# Antibody Fv design against an Anaerolineaceae translation elongation factor-like protein

The target is a translation elongation factor-like protein from Anaerolineaceae.

Target sequence: MEGKKVGEVVHYYDRISVAVIDVRGALKIGDTVHFLGHGSDFQQSISSMQIENEPILQANLGDMIALKTIKPVKRGTTLYVITD

Starting Fv, numbered sequentially along each chain: VH: EVQLVESGGGVVQPGRSLRLSCAASGFTFGIGVLHWVRQAPGKGLEWVAVIIIAVNVKYYADSVKGRFTISRDNSKSTLYLQMNNLRAEDTAVYYCAREIEYGVGGSPSNVGTIEYWGQGTLVTVSS VL: QSVLTQPPSVSAAPGQKVTISCSGSSSNIGARTVSWYQQLPGTAPKLLIYDNNKRLSGIPDRFSGSKSGTSATLGITGLQTGDEADYYCGTLDTSKNTDVFGGGTKLTVL

The predicted pose of the binder on its target:
Amino acid sequence: MEGKKVGEVVHYYDRISVAVIDVRGALKIGDTVHFLGHGSDFQQSISSMQIENEPILQANLGDMIALKTIKPVKRGTTLYVITD
Amino acid sequence: EVQLVESGGGVVQPGRSLRLSCAASGFTFGIGVLHWVRQAPGKGLEWVAVIIIAVNVKYYADSVKGRFTISRDNSKSTLYLQMNNLRAEDTAVYYCAREIEYGVGGSPSNVGTIEYWGQGTLVTVSS
Amino acid sequence: QSVLTQPPSVSAAPGQKVTISCSGSSSNIGARTVSWYQQLPGTAPKLLIYDNNKRLSGIPDRFSGSKSGTSATLGITGLQTGDEADYYCGTLDTSKNTDVFGGGTKLTVL
């Protein structure tokens, strides 16, 4: 694992293919994130993030964000930013 | 245990407004997916609205779009339905309802599956 | 934009079996999972079946569900007088991203 932990999936809403993330470290558009745990092990780029349907460019500790995912994820799945 | 208790129903004239409340307990309110579902007397269930509380994303049935607003107050664990410009066809028992949680126990998606229902509150729109 | 169609009523004697159909389209039943609800007289609905064929905890195994194509079926065996209720199917309508219920089926146990 080469990433810094930046959050945890609080819930997944399959109606809109969106994970709700409790952010615990800095995230921004363009980051590569790794979803790991509870049967997930995949990476994706962040191309959009939202708070309450409003686009944002970066997220920080304490934010609750919506993030569109390429695969379903379960509550408790950890997010890491890959820093290589 | 999960509990959903509706209130605020009553008799109102057409064109008036009414706000329904649903006091929720027994689950983490802030991540819930909550619905309003109504049932006209002697008729079947009609879905009204849903809110994905954590992200404040909302959907409405066409029959109420533009007139009804679903909302919440996280500090009070309370769901609301603001009903404006009421019509006779809005007469129904209104149920507060909570959707089953995604992925519990490894299950696939159950979008729209309602696990818990309140007792309902009657709204009568009558001249 | 499709409506889930259920027969308005079904009936059978105690101990018998009934099935309740729910017909939809490719944008609802064909694309998403089906749930089934029981509404006893004077009460709120309760969930019986989710994910097409899974029983909610506490629901007897004489209740069963299935889905094929754009149709779903609720089966009830060993009918009891306490099964007299209205039964509704429900699913997501992907064309509008909204929820839909069938029109309901009244079960009479004679």
């Amino acid at each position: 694992m080469e990433g810094k932990k930046v959050g945890e999936v609080v819930h997944y809403y399959d109606r809109i293919s969106v994970a709700v993330i409790d952010v615990r470290g800095a995230l921004k558009i363009g980051d590569t994130v790794h979803f790991l745990g509870h049967g997930s092990d995949f990476q994706q780029s962040i191309s959009s993030m939202q708070i309450e349907n409003e686009p944002i460019l970066q997220a920080n500790l304490g934010d609750m964000i919506a993030l569109k995912t390429i695969k379903p994820v379960k509550r408790g799945t950890t997010l890491y930013v890959i820093t290589d | 245990e999960v509990q959903l208790v509706e209130s605020g129903g009553g008799v109102v004239q057409p064109g008036r407004s009414l706000r329904l409340s649903c006091a929720a307990s027994g689950f983490t309110f802030g991540i819930g997916v909550l619905h309003w579902v109504r049932q006209a007397p002697g008729k079947g269930l009609e879905w009204v609205a849903v809110i994905i509380i954590a992200v404040n994303v909302k959907y409405y049935a066409d029959s109420v779009k533009g007139r009804f607003t679903i909302s919440r107050d996280n500090s009070k664990s309370t769901l609301y339905l603001q009903m404006n410009n009421l019509r006779a066809e809005d007469t129904a028992v209104y149920y507060c309802a909570r959707e089953i949680e995604y992925g519990v126990g490894g299950s696939p998606s159950n979008v729209g599956t309602i696990e818990y229902w309140g007792q309902g509150t009657l709204v009568t729109v009558s001249s | 934009q499709s409506v889930l169609t259920q027969p308005p009523s079904v009936s059978a004697a105690p101990g018998q079996k009934v099935t309740i159909s729910c017909s939809g389209s490719s944008s609802n039943i064909g694309a998403r999972t089906v749930s089934w609800y029981q509404q006893l007289p004077g009460t709120a609905p309760k969930l019986l079946i989710y994910d097409n064929n899974k029983r909610l905890s506490g629901i007897p195994d004489r209740f069963s569900g299935s889905k094929s194509g754009t149709s779903a079926t609720l089966g009830i065996t060993g009918l009891q007088t306490g099964d007299e209720a209205d039964y509704y199917c429900g699913t997501l309508d992907t064309s509008k991203n909204t929820d839909v219920f069938g029109g309901g089926t009244k079960l009479t146990v004679l």

All structures and effects described here are computed predictions, and none has been measured.

## Step 1: heavy-chain V57L/E99Q

Heavy-chain V57L/E99Q is predicted to weaken binding. Originally, V57 in CDR-H2 rests against target I16, and E99 in CDR-H3 forms a salt bridge with target R15. The variant cannot be placed reliably, so loss of that charge pair is only a plausible cause. The starting design remains the template, the best so far.

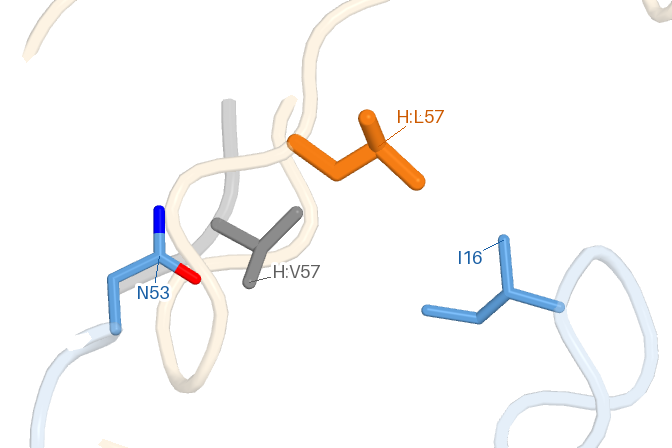
Heavy-chain V57L, with the old side chain gray, the new one orange, and target I16 and N53 blue. The close-ups each come from a single predicted structure, whose polar contacts are dashed; only those that persist from model to model count as bonds in the text.

## Step 2: heavy-chain G106D/S107G

Predicted affinity increases with heavy-chain G106D/S107G. In CDR-H3, G106 only grazed target K74, and neither new residue holds a lasting contact. Nearby heavy-chain P108, however, now leans on target D14, so shifting the flexible glycine may let the loop settle differently. Both swaps enter the template.

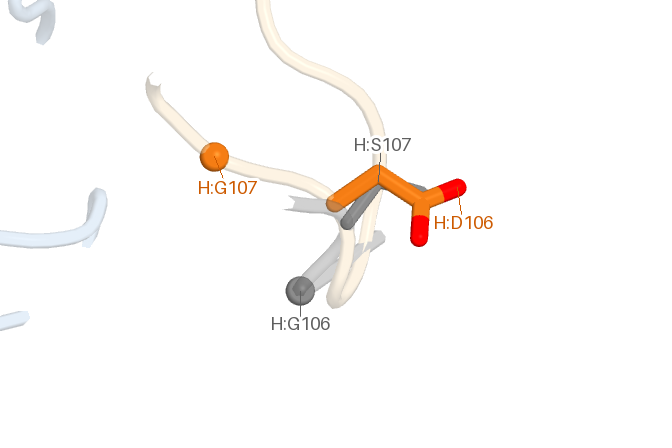
Heavy-chain G106D/S107G, with the old binder overlaid on the new pose.

## Step 3: heavy-chain A54F/S109I

Heavy-chain A54F/S109I is predicted to strengthen binding greatly. Where A54 in CDR-H2 met only target Y13, phenylalanine also reaches V20, M64, I65 and A66, a largely nonpolar strand surface suited to a broad aromatic ring. In CDR-H3, I109 finds target Y12 where serine had no steady partner, and heavy-chain N56 gains contact with target N53. This step alone cannot divide the credit, and both swaps are carried forward.

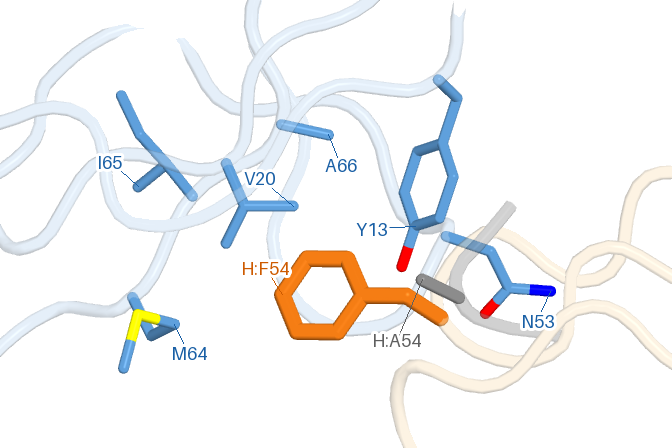
Heavy-chain A54F with target Y13, V20, N53, M64, I65 and A66.

## Step 4: heavy-chain V55T, light-chain R32F

Pairing heavy-chain V55T with light-chain R32F sharply decreases predicted affinity. R32 in CDR-L1 formed a salt bridge with target D14, which phenylalanine cannot replace. V55 brushed target I16, Q50, N53 and A66; threonine settles against I16, while heavy-chain Y59 loses its contact there. The broken charge pair is a likely cause, though a hydroxyl beside nonpolar I16 may also cost something. The template stands.

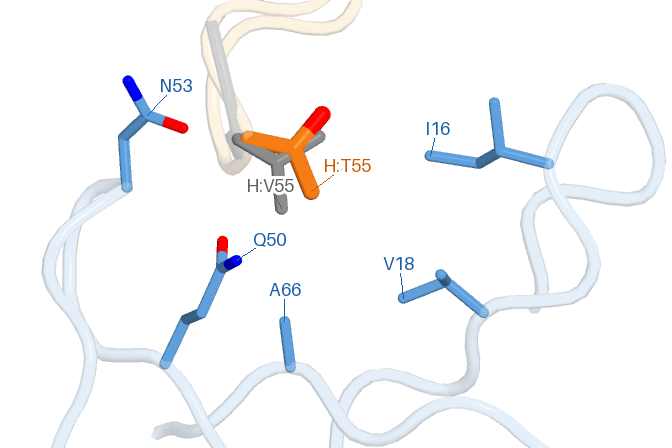
Heavy-chain V55T with target I16, V18, Q50, N53 and A66.

## Step 5: heavy-chain Y102I, light-chain N97Y

Heavy-chain Y102I with light-chain N97Y is predicted to be deleterious. Y102 in CDR-H3 lay against target H11, Y12, K74 and R75 and hydrogen-bonded to the backbone of V73 and K74; isoleucine keeps none of this. N97 in CDR-L3 held target R15 through packing and hydrogen bonds, whereas the bulkier tyrosine hardly meets it. Either loss could matter, and neither swap is kept.

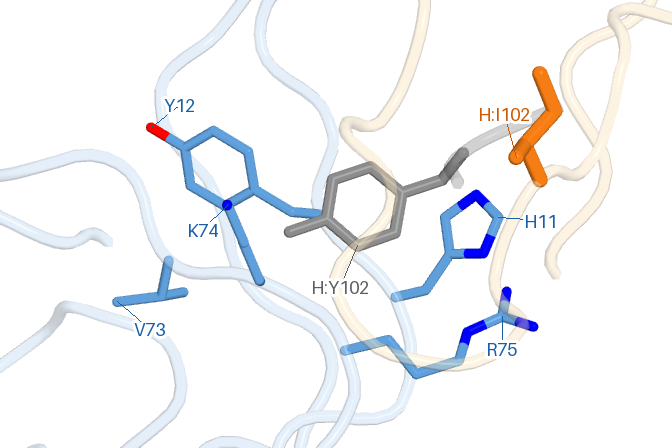
Heavy-chain Y102I with target H11, Y12, V73, K74 and R75.

## Step 6: heavy-chain F54D/N110F

Predicted affinity decreases steeply with heavy-chain F54D/N110F, which is dropped. D54 hydrogen-bonds to target H11 and Y13 but gives up V20, M64, I65 and A66. N110 only skimmed target D14, while F110 contacts Y13 and makes backbone hydrogen bonds with Y12 and D14. Other contacts shift too, with heavy-chain G32 and V55 gaining and I31, N56 and V57 losing. The new hydrogen bonds apparently cannot repay the lost nonpolar packing.

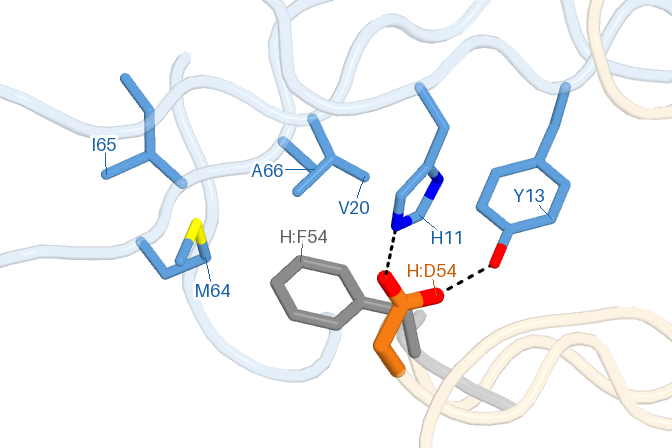
Heavy-chain F54D with target H11, Y13, V20, M64, I65 and A66.

## Step 7: heavy-chain F54N/I109W

Heavy-chain F54N/I109W is predicted to weaken binding greatly. N54 retains only target Y13. W109 trades target Y12 for D14 and P72, and heavy-chain P108 picks up target K74. Even an uncharged polar residue at 54 leaves the nonpolar patch uncovered, although the bulky tryptophan may share the blame. The template is unchanged.

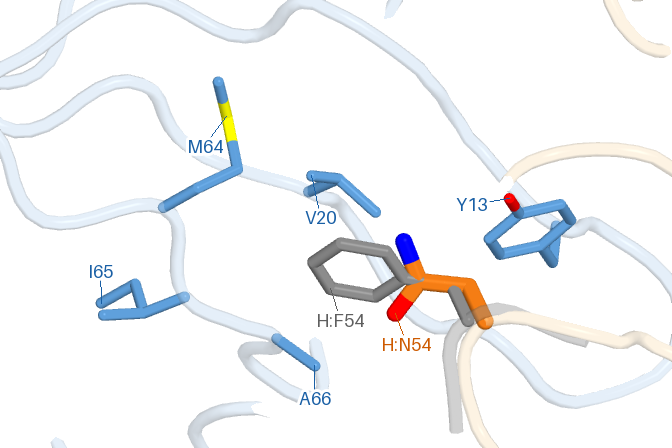
Heavy-chain F54N with target Y13, V20, M64, I65 and A66.

## Step 8: heavy-chain F54A, light-chain R32K

Heavy-chain F54A with light-chain R32K is predicted to be strongly deleterious and is set aside. Lysine preserves the salt bridge to target D14, and heavy-chain E101 gains one with target R75. Alanine, however, scarcely reaches target V20, E52 and M64. Because the light-chain swap is conservative, the missing ring is the likelier cause.

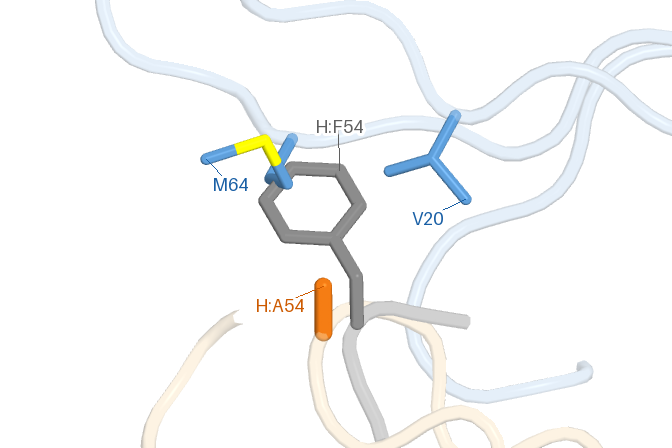
Heavy-chain F54A with target V20 and M64, the old binder overlaid on the new pose.

## Step 9: heavy-chain V50I/F54S

A large decrease in predicted affinity follows heavy-chain V50I/F54S. Serine offers a hydrogen bond to target Y13 in place of the ring's broad packing. I50 in CDR-H2 presses on target R15, which valine only grazed, but heavy-chain I52 loses its packing there and light-chain N97 its hydrogen bonds. Crowding around R15 may therefore add to the loss at 54. Neither swap is kept.

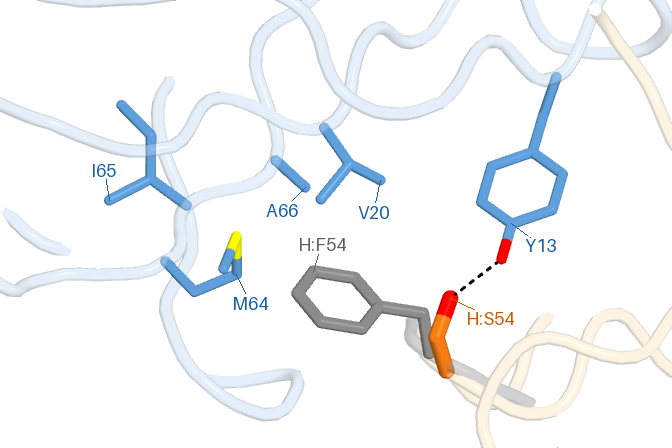
Heavy-chain F54S with target Y13, V20, M64, I65 and A66.

## Step 10: heavy-chain V33P/V104L

Heavy-chain V33P/V104L is predicted to weaken binding, so the template stays. P33 in CDR-H1 contacts target Y13 as valine did, L104 loses a faint touch on target R75, and heavy-chain I52 leaves target R15. These small changes do not clearly explain the result, though proline may strain its loop.

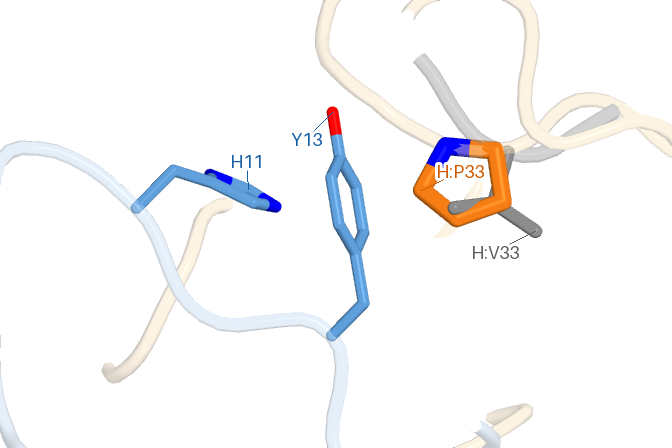
Heavy-chain V33P with target H11 and Y13.

## Step 11: heavy-chain I109T, light-chain D99G

Predicted affinity decreases when heavy-chain I109T joins light-chain D99G. Threonine loses the contact with target Y12, and glycine removes a CDR-L3 salt bridge to target R15. Light-chain N97 also loses its hydrogen bonds to R15, and heavy-chain Y59 leaves target I16. D99 may thus help organize its neighbors as well as supply charge. Both swaps are discarded.

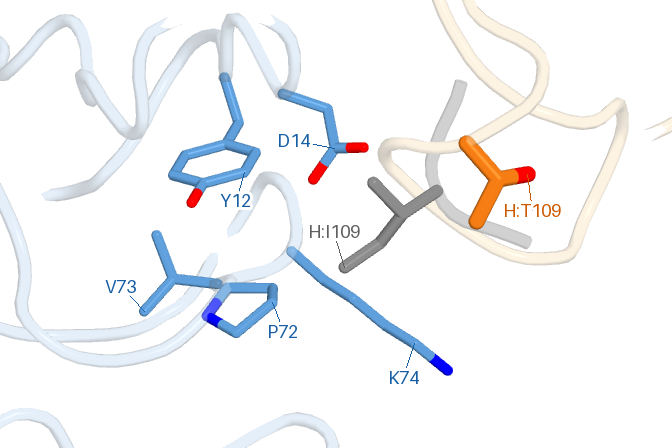
Heavy-chain I109T with target Y12, D14, P72, V73 and K74.

## Step 12: heavy-chain V55Y/I109F

Heavy-chain V55Y/I109F is predicted to be highly deleterious. Y55 replaces valine's glancing contacts with packing against target Y13, I16, V18, N53 and A66. Meanwhile, F109 leaves target Y12 and merely brushes D14, and light-chain N97 loses a hydrogen bond to target R15. The contacts do not readily explain so large a drop, but the added bulk may disturb the fit. The template holds.

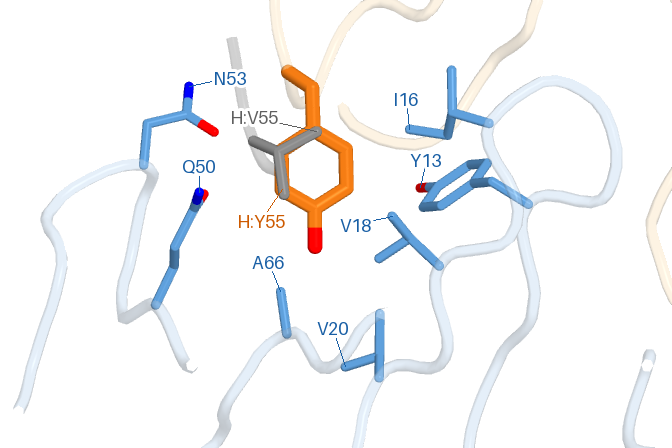
Heavy-chain V55Y with target Y13, I16, V18, N53 and A66.

## Step 13: heavy-chain G103P/D106E

Heavy-chain G103P/D106E is predicted to be roughly neutral and is not adopted. P103 skims target R75 as glycine did, and the longer E106 grazes R75 as well as K74. Heavy-chain G105 gains a backbone hydrogen bond with target R75 to no evident benefit. This stretch of CDR-H3 seems loosely engaged.

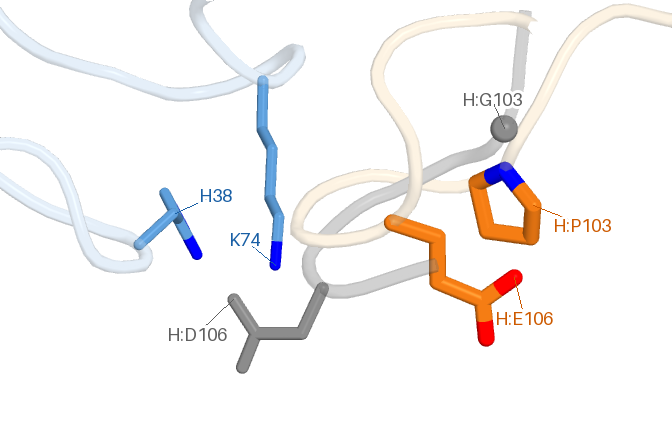
Heavy-chain G103P/D106E with target H38 and K74.

## Step 14: heavy-chain Y102F/G105S

Predicted affinity is essentially unchanged by heavy-chain Y102F/G105S. F102 loses tyrosine's hydrogen bonds but lies against target H11, Y12, V73, K74 and R75. S105 gives up faint contacts with target H38, K74 and R75, and heavy-chain N56 leaves target N53. Read alongside step 5, this suggests that the ring at 102 matters more than its hydroxyl. The template is retained.

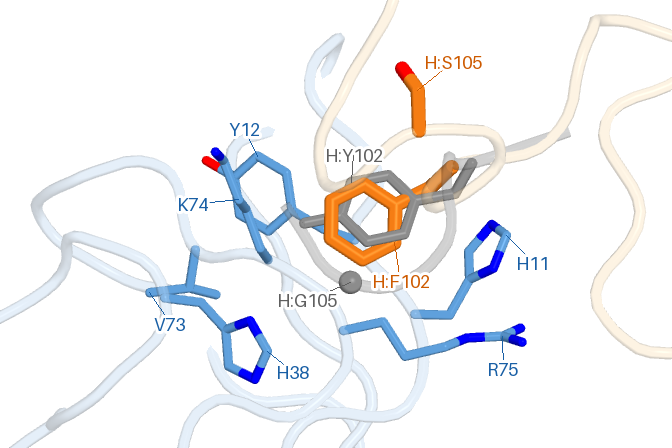
Heavy-chain Y102F/G105S with target H11, Y12, H38, V73, K74 and R75.

## Step 15: heavy-chain D106Y, light-chain N97D

Heavy-chain D106Y with light-chain N97D is predicted to weaken binding. Position 106 still only grazes target K74, but D97 loses asparagine's hydrogen bonds and close packing with target R15, and heavy-chain Y59 leaves target I16. Another acid near arginine might look attractive, yet R15 already has acidic partners and may be better served by a neutral amide. Neither swap is kept.

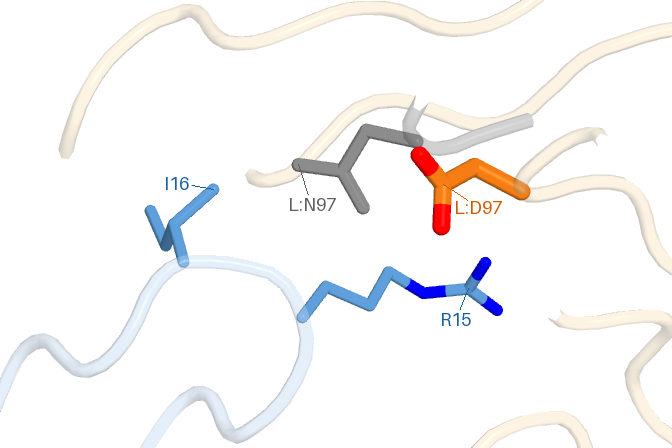
Light-chain N97D with target R15 and I16.

## Step 16: heavy-chain F54S/E99Q

With heavy-chain F54S/E99Q, predicted affinity decreases sharply. Serine again exchanges broad packing for a hydrogen bond to target Y13. Uncharged Q99 loses the salt bridge to target R15, and heavy-chain I52 also leaves that arginine. Both the nonpolar and the charged losses probably count, and the template stands.

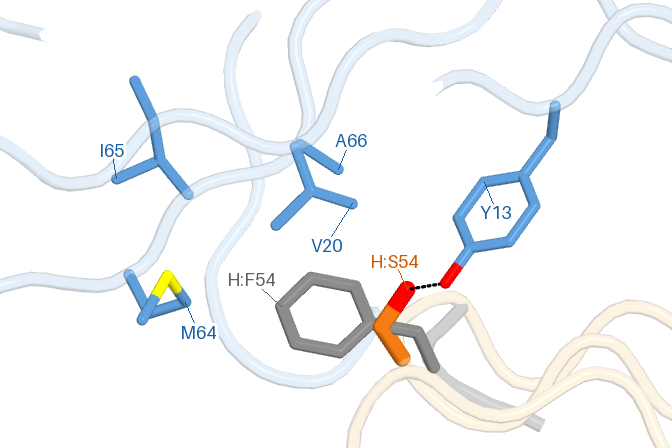
Heavy-chain F54S with target Y13, V20, M64, I65 and A66.

## Step 17: heavy-chain D106T/I109T

Heavy-chain D106T/I109T is predicted to be about neutral and is not carried forward. T106 lightly touches target K74 and R75, while T109 leaves target Y12 and skims D14. Neither the charge at 106 nor the packing at 109 appears essential. By inference, that points to heavy-chain A54F for the gain in step 3 and light-chain D99G for the loss in step 11.

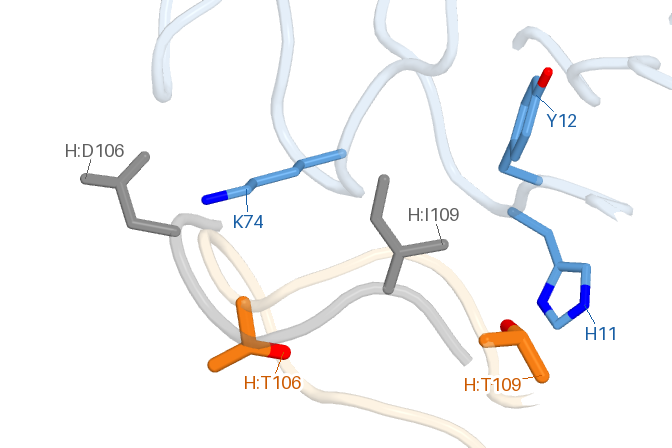
Heavy-chain D106T/I109T with target H11, Y12 and K74, the old binder overlaid on the new pose.

## The resulting design

The best design is the template from step 3, carrying heavy-chain A54F/G106D/S107G/S109I. It is predicted to bind much more strongly than the starting Fv, with moderate confidence in the modelled interface.

Final sequence: VH: EVQLVESGGGVVQPGRSLRLSCAASGFTFGIGVLHWVRQAPGKGLEWVAVIIIFVNVKYYADSVKGRFTISRDNSKSTLYLQMNNLRAEDTAVYYCAREIEYGVGDGPINVGTIEYWGQGTLVTVSS VL: QSVLTQPPSVSAAPGQKVTISCSGSSSNIGARTVSWYQQLPGTAPKLLIYDNNKRLSGIPDRFSGSKSGTSATLGITGLQTGDEADYYCGTLDTSKNTDVFGGGTKLTVL

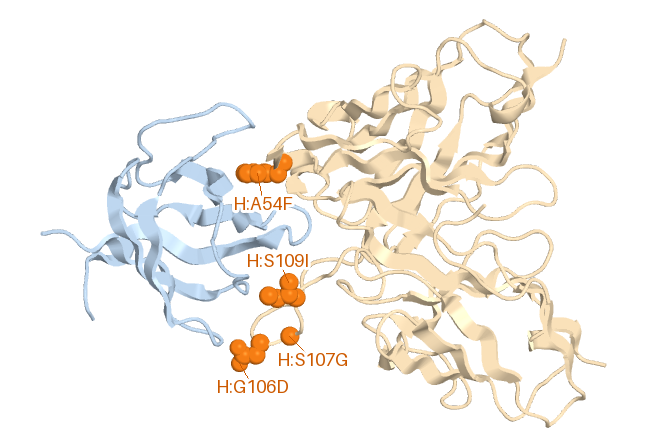
The final complex, with the target pale blue, the binder pale orange and side chains that differ from the start as orange spheres.

## What this target wants

Above all, the predictions favor a large nonpolar ring at heavy-chain 54, covering target Y13, V20, M64, I65 and A66. Every variant that replaces this phenylalanine with a small or polar residue fares far worse, although swaps always come in pairs, so single-position preferences are inferences.

At the target's charged loop, the predictions favor acids at heavy-chain 99 and light-chain 99 for R15, a neutral amide at light-chain 97 beside it, and a positive side chain at light-chain 32 for D14. They also favor tyrosine or phenylalanine at heavy-chain 102 against target H11, Y12, K74 and R75. Heavy-chain I31, V33, I52, V57 and Y59 supply the surrounding contacts, chiefly with target Y13 and I16.

Heavy-chain 103, 105 and 106 appear tolerant, and 109 seems to accept threonine. The changes to avoid are trading the ring at heavy-chain 54 for hydrogen bonds, stripping the charged partners from target D14 and R15 and, less certainly, adding aromatic bulk at heavy-chain 55 or 109.